User: How can a nanobody grip a site made of helix surfaces, where an exposed tryptophan and several leucines lie among polar side chains, with a loop running alongside? The target is the flagellar biosynthesis protein FliS from Nocardioidaceae.

Target sequence: MYGNTSMSGRGARNAYVDNSVATASPERLLVMLCDRLVLDVQRGVAALRGGMPGEAHSQLVHAQEVVTHLRSTLRVEGWDGGPGLASLYDWLHAQLVQANIRKDAALAEGCLSLAQDLASTWREAALQAAAPTQ

Starting nanobody: QWQLVESGGGLVQAGGSLRLSCTASGFTFSDHSMAWYRQTAGNEREWVAFINSEDGTFYAKSVKGRFTISRDNAKNTVYLQMNSLKPEDTAVYYCATFYYDSEGTPTTHWGQGTPVTVSS

A model of the two together, with the target as the first chain:
Amino acid sequence: MYGNTSMSGRGARNAYVDNSVATASPERLLVMLCDRLVLDVQRGVAALRGGMPGEAHSQLVHAQEVVTHLRSTLRVEGWDGGPGLASLYDWLHAQLVQANIRKDAALAEGCLSLAQDLASTWREAALQAAAPTQ
Amino acid sequence: QWQLVESGGGLVQAGGSLRLSCTASGFTFSDHSMAWYRQTAGNEREWVAFINSEDGTFYAKSVKGRFTISRDNAKNTVYLQMNSLKPEDTAVYYCATFYYDSEGTPTTHWGQGTPVTVSS
């Protein structure tokens, strides 16, 4: 999933401030966060479809927190992907808020498809970070 | 009053092309990000493409290389050029934007949708 915005492995390292103190690399931590986001939204969709709005609230609020973290740690300047990605995170956050407020399963499914594409994109970028720069 | 009006949908054979348009009114279009979504017969809404106010674009993997989102701020219009269409692209296509209401809550504004049918 790409447009005119580059999501290379080097771009991934430039995109986020280094605030990791864990054993995982910054790229791996980013992938773990995106995988958690997908899981949160999957559970939120399932809860909405299953008529469990309290469970949906818990999962969708946690998803919002993950997006907020990704957005707040994003370095917007200094690489060509920053502004576009910032806008995309803002978009996803707004959709997650609305899906939860309206208990709208279809809107949440749209969030899931976007989150899945993001996770795949960052996983690809993380694999490129293990190779020579290009 | 904020309005998004989609047009350009229709019936097309597989391998063909369509260009969807979404014309906006009631807000400062050039300041807003825009997106296309689609909703299939299974009632699943899927994100398709996104464009920010500075022409940064993102695409779903299912449409990358076939679809192009663009905008013309002078015409308050966002476009989706759809090439190499497949039966799987059959859906109602919606454009969307969001804004913060007077209480600071993000609110998504949708168009009414334009149907696209791709026959084999």
């Amino acid at each position: 999933m790409y447009g005119n915005t580059s999501m290379s492995g080097r771009g991934a390292r430039n995109a986020y401030v280094d605030n990791s103190v864990a054993t995982a690399s910054p790229e791996r931590l980013l992938v773990m966060l995106c995988d958690r986001l997908v899981l949160d939204v999957q559970r939120g969709v399932a809860a909405l479809r299953g008529g469990m709005p309290g469970e949906a609230h818990s999962q969708l609020v946690h998803a919002q927190e993950v997006v907020t973290h990704l957005r707040s740690t994003l370095r917007v300047e200094g690489w060509d992907g920053g502004p576009g990605l910032a806008s995309l995170y803002d978009w996803l956050h707004a959709q997650l808020v609305q899906a939860n407020i309206r208990k709208d399963a279809a809107l949440a499914e749209g969030c899931l498809s976007l989150a899945q594409d993001l996770a795949s994109t960052w996983r690809e970028a993380a694999l490129q970070a293990a190779a020579p720069t290009q | 009053q904020w309005q998004l009006v989609e047009s350009g949908g229709g019936l097309v054979q597989a391998g063909g092309s369509l260009r969807l348009s979404c014309t906006a009114s009631g807000f400062t279009f050039s300041d807003h990000s825009m997106a296309w979504y689609r909703q299939t017969a299974g009632n699943e809404r899927e994100w398709v493409a996104f464009i920010n106010s500075e022409d940064g674009t993102f695409y779903a993997k299912s449409v990358k290389g076939r679809f192009t989102i663009s905008r013309d701020n002078a015409k308050n219009t966002v476009y989706l050029q759809m090439n190499s269409l497949k039966p799987e692209d059959t859906a109602v296509y919606y454009c969307a934007t969001f804004y913060y209401d007077s209480e600071g809550t993000p609110t998504t504004h949708w168009g009414q949708g334009t149907p696209v049918t791709v026959s084999s």

Expert: It has to cover the nonpolar surface while leaving nearby polar groups with hydrogen-bond partners or access to water. All the structures and outcomes here are computed predictions, untested by experiment. Numbering runs sequentially along each chain and follows no antibody scheme.

In the starting design, binder Ser33, Ala35, Tyr37, Phe50, Ala96 and Phe98 surround target Trp91. CDR2 also meets the target's N-terminal loop, while CDR3 lies along the helix carrying target Ala94 and Gln95. Each candidate is compared with the reference, meaning the best design so far.

User: What does T105W do in CDR3?

Expert: Predicted affinity falls sharply. Binder Thr105 only grazes target Ile101, and with tryptophan there the nanobody has no reliable placement on the target. The large indole may be hard to accommodate beside this helix.

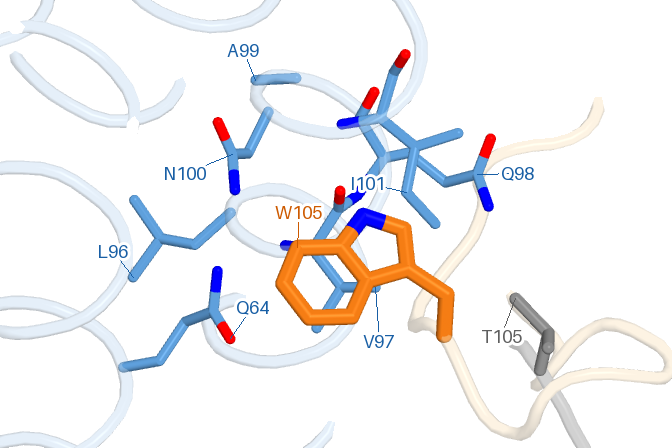
T105W is overlaid on the reference pose near target Val97, Gln98 and Ile101, with the old side chain gray, the new one orange and target residues blue. These views use one predicted model apiece and draw its polar contacts as dashes; the text goes by what most predictions agree on, which may be fewer bonds.

User: And F50I+T57G, both in CDR2?

Expert: This candidate ranks far worse. In the reference, binder Phe50 rests against target Ser87, Leu88 and Trp91, and binder Thr57 hydrogen-bonds to target Asn4. The edits remove an aromatic face and a hydroxyl, and the modelled complex becomes uncertain. Either loss could be responsible.

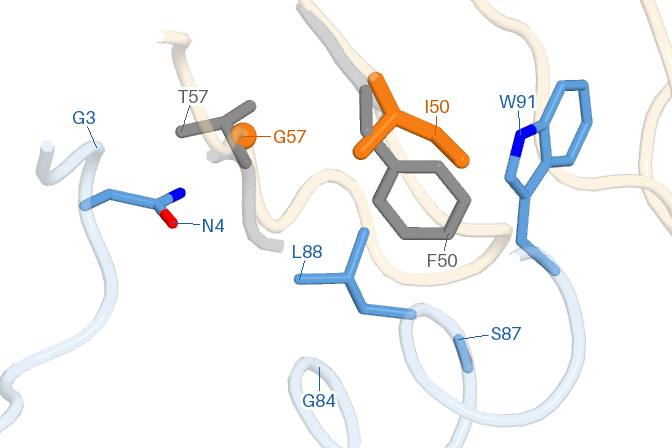
F50I+T57G is overlaid on the reference pose near target Asn4, Ser87, Leu88 and Trp91.

User: What about F50M alone?

Expert: It is computed to be strongly unfavorable, with no dependable binding arrangement. Methionine is hydrophobic but flexible and has no ring, which suggests that the surface around target Leu88 and Trp91 needs the broad, rigid shape of phenylalanine.

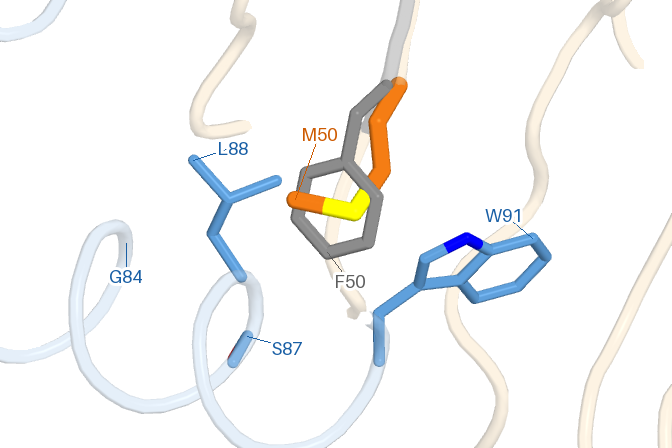
F50M is superimposed on the reference beside target Ser87, Leu88 and Trp91.

User: How does F50Q+T107N fare?

Expert: The pair is expected to hurt badly. Glutamine puts a polar amide where the ring covers nonpolar surface, while asparagine replaces a CDR3 threonine that just brushes target Gln98. The new contacts cannot be trusted. Position 50 is the likelier cause, although T107N has no separate comparison.

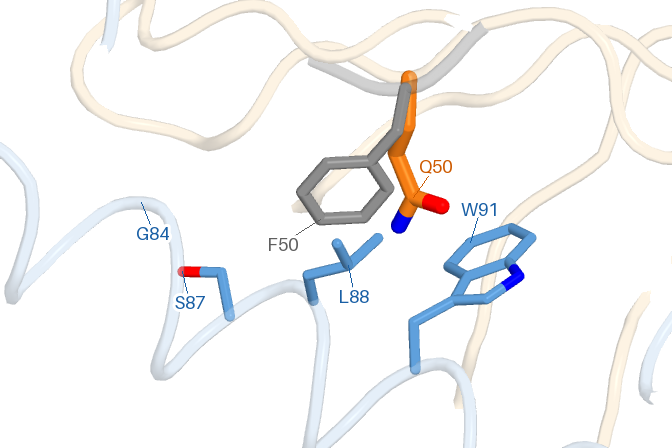
F50Q is laid onto the reference pose by target Ser87, Leu88 and Trp91.

User: What happens with F50V?

Expert: Predicted affinity drops steeply, and the nanobody finds no convincing position. Valine is nonpolar, but its short, branched side chain probably cannot span target Ser87, Leu88 and Trp91 as the ring does.

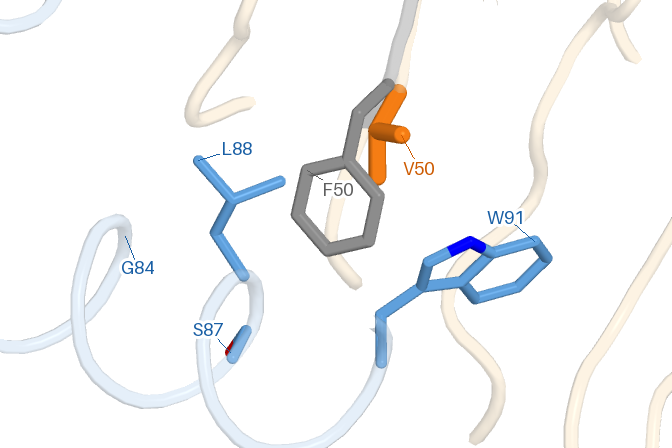
F50V is overlaid on the reference near target Gly84, Ser87, Leu88 and Trp91.

User: What does T105L do?

Expert: It ranks better and becomes the reference. Leucine, like the threonine it replaces, makes only glancing contact with target Ile101, and elsewhere binder Thr57 loses one of its hydrogen bonds to target Asn4. These contacts do not explain the gain. A medium-sized aliphatic side chain may simply be a better neighbor for isoleucine than polar threonine or bulky tryptophan.

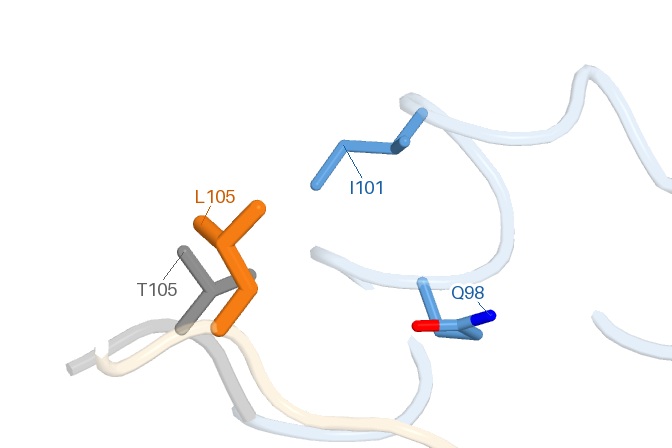
T105L is shown beside target Gln98 and Ile101.

User: How about F50E+D55G?

Expert: That combination ranks far below the new reference and leaves the binding geometry unresolved. Glutamate would bring a charge against target Leu88 and Trp91, where shedding water should be costly. Binder Asp55, in CDR2, bonds to target Asn4 through its backbone. Glycine could keep that bond in principle but may loosen the loop, so both edits could contribute.

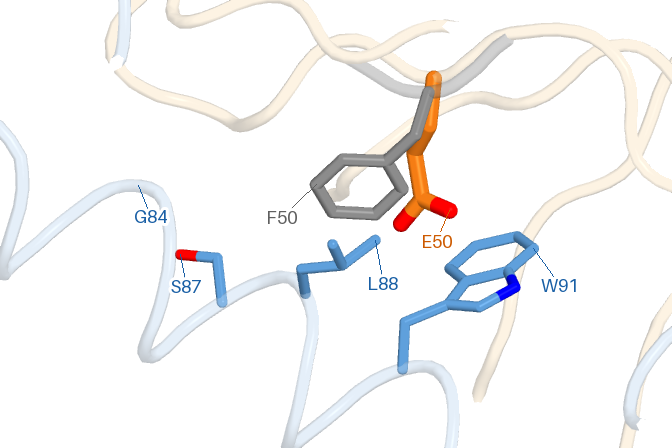
F50E is superimposed on the reference near target Ser87, Leu88 and Trp91.

User: And D55F+T97R?

Expert: Together they are computed to be highly unfavorable. Phenylalanine puts a large hydrophobe at the loop position that bonds to target Asn4, and arginine replaces a small CDR3 residue that skims target Trp91. No reliable complex emerges. Added bulk or altered charge at either site might be the cause.

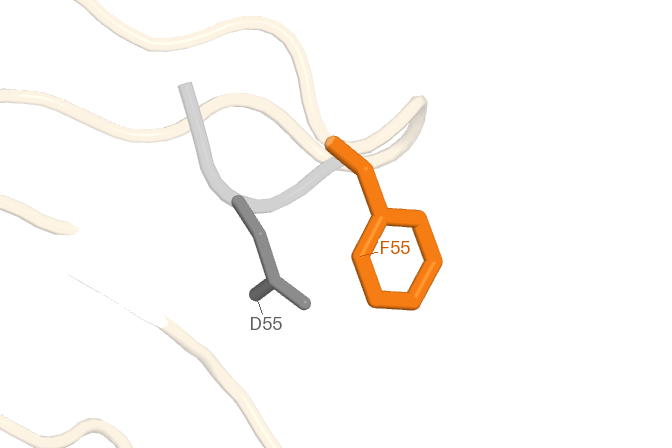
D55F is shown with no target residue close enough to be drawn.

User: What comes of F50R+A96Y?

Expert: Predicted affinity falls a long way. Binder Phe50 and Ala96, the latter in CDR3, both sit against target Trp91 in the reference, whereas this candidate has no trustworthy fit. A charge on one side of the indole and a much larger residue on another plausibly disrupt its pocket.

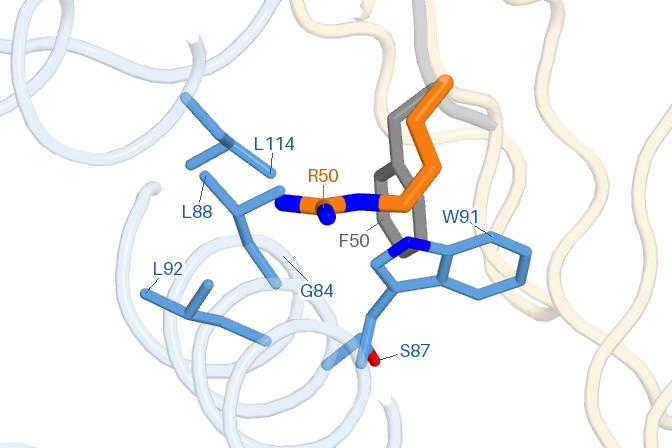
F50R is laid onto the reference pose among target Leu88, Trp91, Leu92 and Leu114.

User: What about A96K by itself?

Expert: This single edit is expected to hurt severely. The alanine methyl group lies against target Trp91, and with lysine the interface is no longer well defined. The position probably has little room for a long, charged side chain, though size and charge cannot be told apart here.

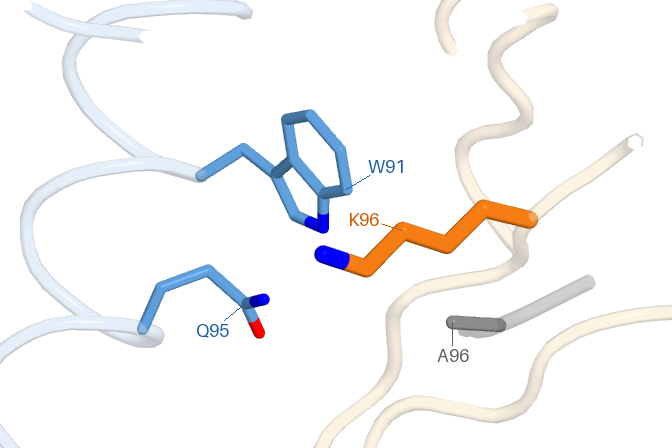
A96K is shown with target Trp91 and Gln95.

User: How does L105V+T108H compare?

Expert: It ranks much worse. Valine shortens the side chain near target Ile101, and histidine replaces the CDR3 threonine that hydrogen-bonds to target Gln95. An imidazole may not reproduce the hydroxyl's geometry, but the candidate's placement is uncertain and neither edit is isolated.

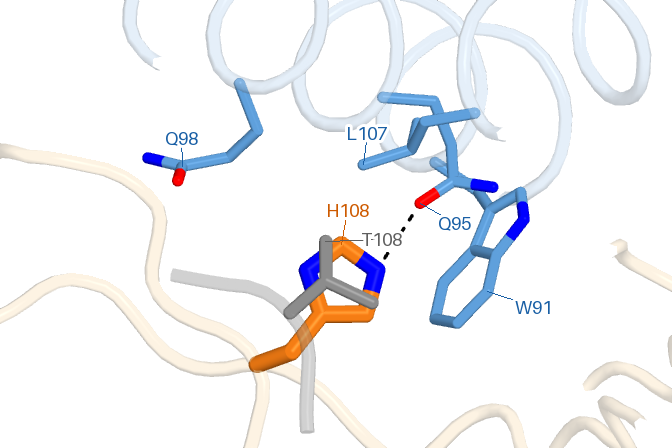
T108H is shown among target Trp91, Gln95, Gln98 and Leu107.

User: What does G56S do in CDR2?

Expert: Predicted affinity rises sharply, making this the reference, with T105L retained. Binder Gly56 only brushes target Asn4, while serine lightly touches Thr5 and Gly84 as well. Binder Thr57 gains a backbone-to-backbone hydrogen bond with target Asn4, and binder Lys61 settles against target Tyr2. Since serine is less flexible than glycine and its own contacts are slight, it may act by steadying CDR2 against the target's loop.

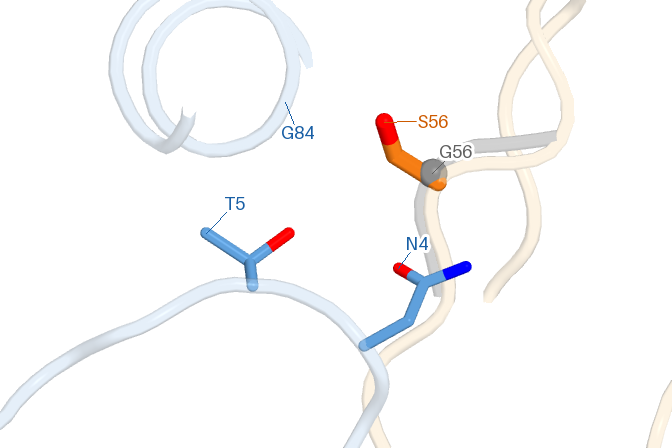
G56S is shown near target Asn4, Thr5 and Gly84.

User: And N52D+F98V?

Expert: The pair is computed to be favorable, and both edits join the reference. In CDR2, Asp52 keeps the hydrogen bond and packing that asparagine has with target Ser87. In CDR3, Val98 lies against target Trp91 and Ala94, as phenylalanine does.

Nearby, the backbone of binder Pro106 gains a hydrogen bond to target Gln98, and binder Thr108 gains packing against target Gln95, while the two contacts just acquired by binder Thr57 and Lys61 disappear. The smaller valine might let CDR3 settle closer, or the carboxylate might accept a stronger hydrogen bond. Neither edit can take the credit alone.

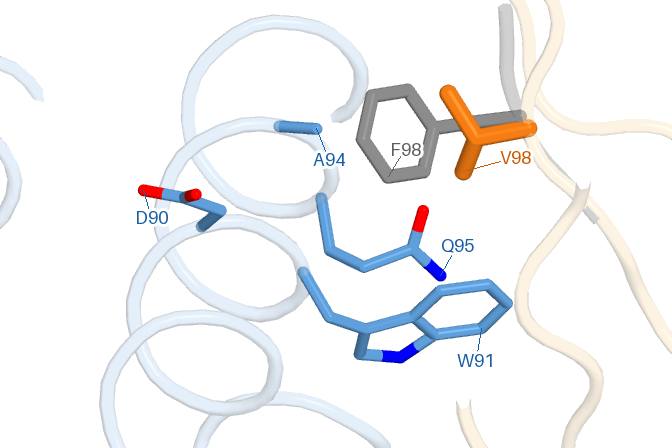
F98V is shown with target Asp90, Trp91, Ala94 and Gln95.

User: What is the result of S56T+F58G?

Expert: It ranks far worse. Binder Phe58, in CDR2, bridges target Thr5 and Met7 in the loop and Gly84, Leu85 and Leu88 in the helix. Glycine deletes that side chain, and no credible docking remains. This seems the likelier cause, although threonine's extra methyl at position 56 could also crowd target Asn4, Thr5 or Gly84.

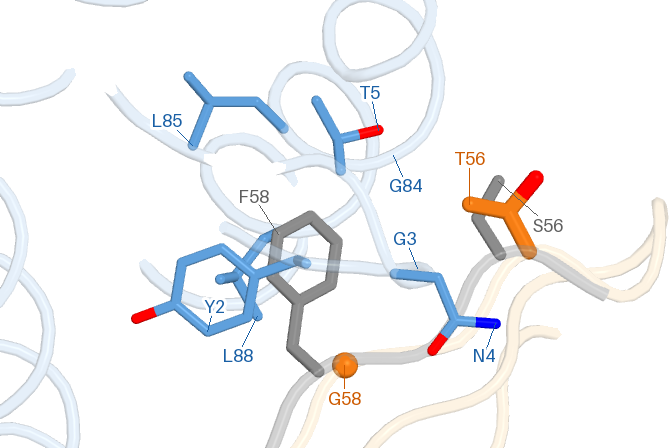
S56T+F58G is shown near target Asn4, Thr5, Gly84, Leu85 and Leu88.

User: What about Y100R in CDR3?

Expert: Predicted affinity is essentially unchanged, so the reference keeps tyrosine. Both side chains only skim target Asp90 and Ala94, and arginine forms no salt bridge with the aspartate. Binder Thr108 loses its packing against target Gln95 at no evident net cost. Position 100 appears peripheral.

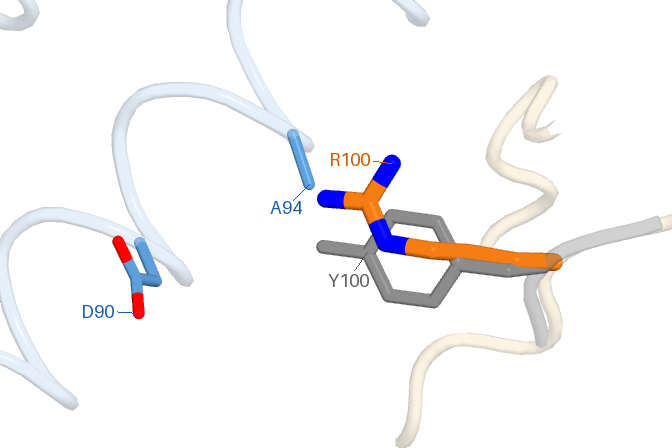
Y100R is shown beside target Asp90 and Ala94.

User: How does D55G+S56G fare?

Expert: It is expected to hurt, and the reference stands. Neither glycine keeps a stable contact, so the backbone bond from position 55 to target Asn4 goes, along with the light contacts of binder Ser56. Binder Thr108 also loses its packing against target Gln95. Adjacent glycines probably make CDR2 too mobile, consistent with the benefit of G56S.

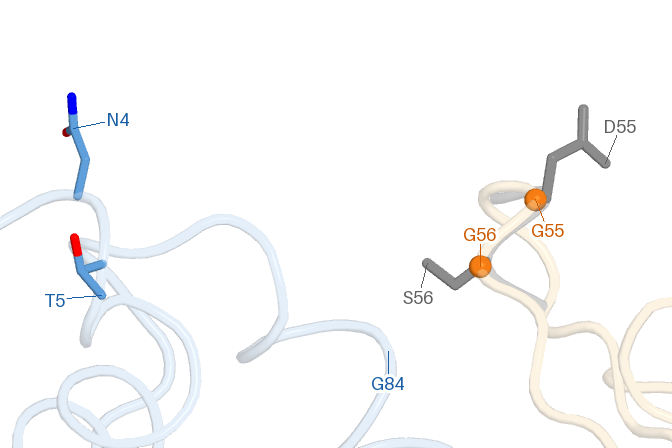
D55G+S56G is shown near target Asn4, Thr5 and Gly84.

User: Which design ranks best overall?

Expert: The one carrying N52D+G56S+F98V+T105L, which ranks far better than the start. Its interface is confidently predicted, and in it binder Leu105 rests against target Ile101.

Final sequence: QWQLVESGGGLVQAGGSLRLSCTASGFTFSDHSMAWYRQTAGNEREWVAFIDSEDSTFYAKSVKGRFTISRDNAKNTVYLQMNSLKPEDTAVYYCATVYYDSEGLPTTHWGQGTPVTVSS

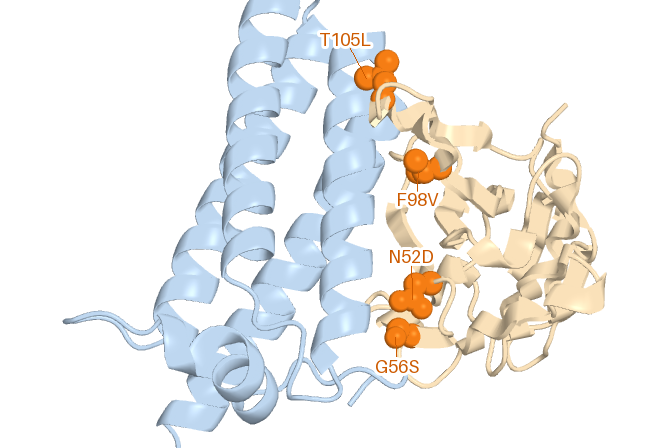
The whole final complex is shown with the target pale blue, the binder pale orange and the side chains changed by N52D+G56S+F98V+T105L as orange spheres.

User: So what does this target want from a binder?

Expert: The predictions favor a close-fitting pocket for target Trp91, built from aromatic binder Phe50 and Tyr37 and compact Ser33, Ala35, Ala96 and Val98. Beside it, the ring of binder Phe58 spans the target's loop and helix, and framework Trp47 covers target Leu114 and Asp117.

Around that core, they favor small polar side chains: binder Asp52 at target Ser87, binder Asp55, Ser56 and Thr57 along target Asn4, and binder Thr108 at target Gln95. At the edges, leucine suits binder position 105, and binder Lys61 forms a salt bridge with target Glu124.

They argue against giving up the ring at binder position 50, placing a long, charged residue at 96, or putting tryptophan at 105. Glycine is disfavored at 56, and possibly at 55, 57 and 58, where the evidence comes only from paired edits.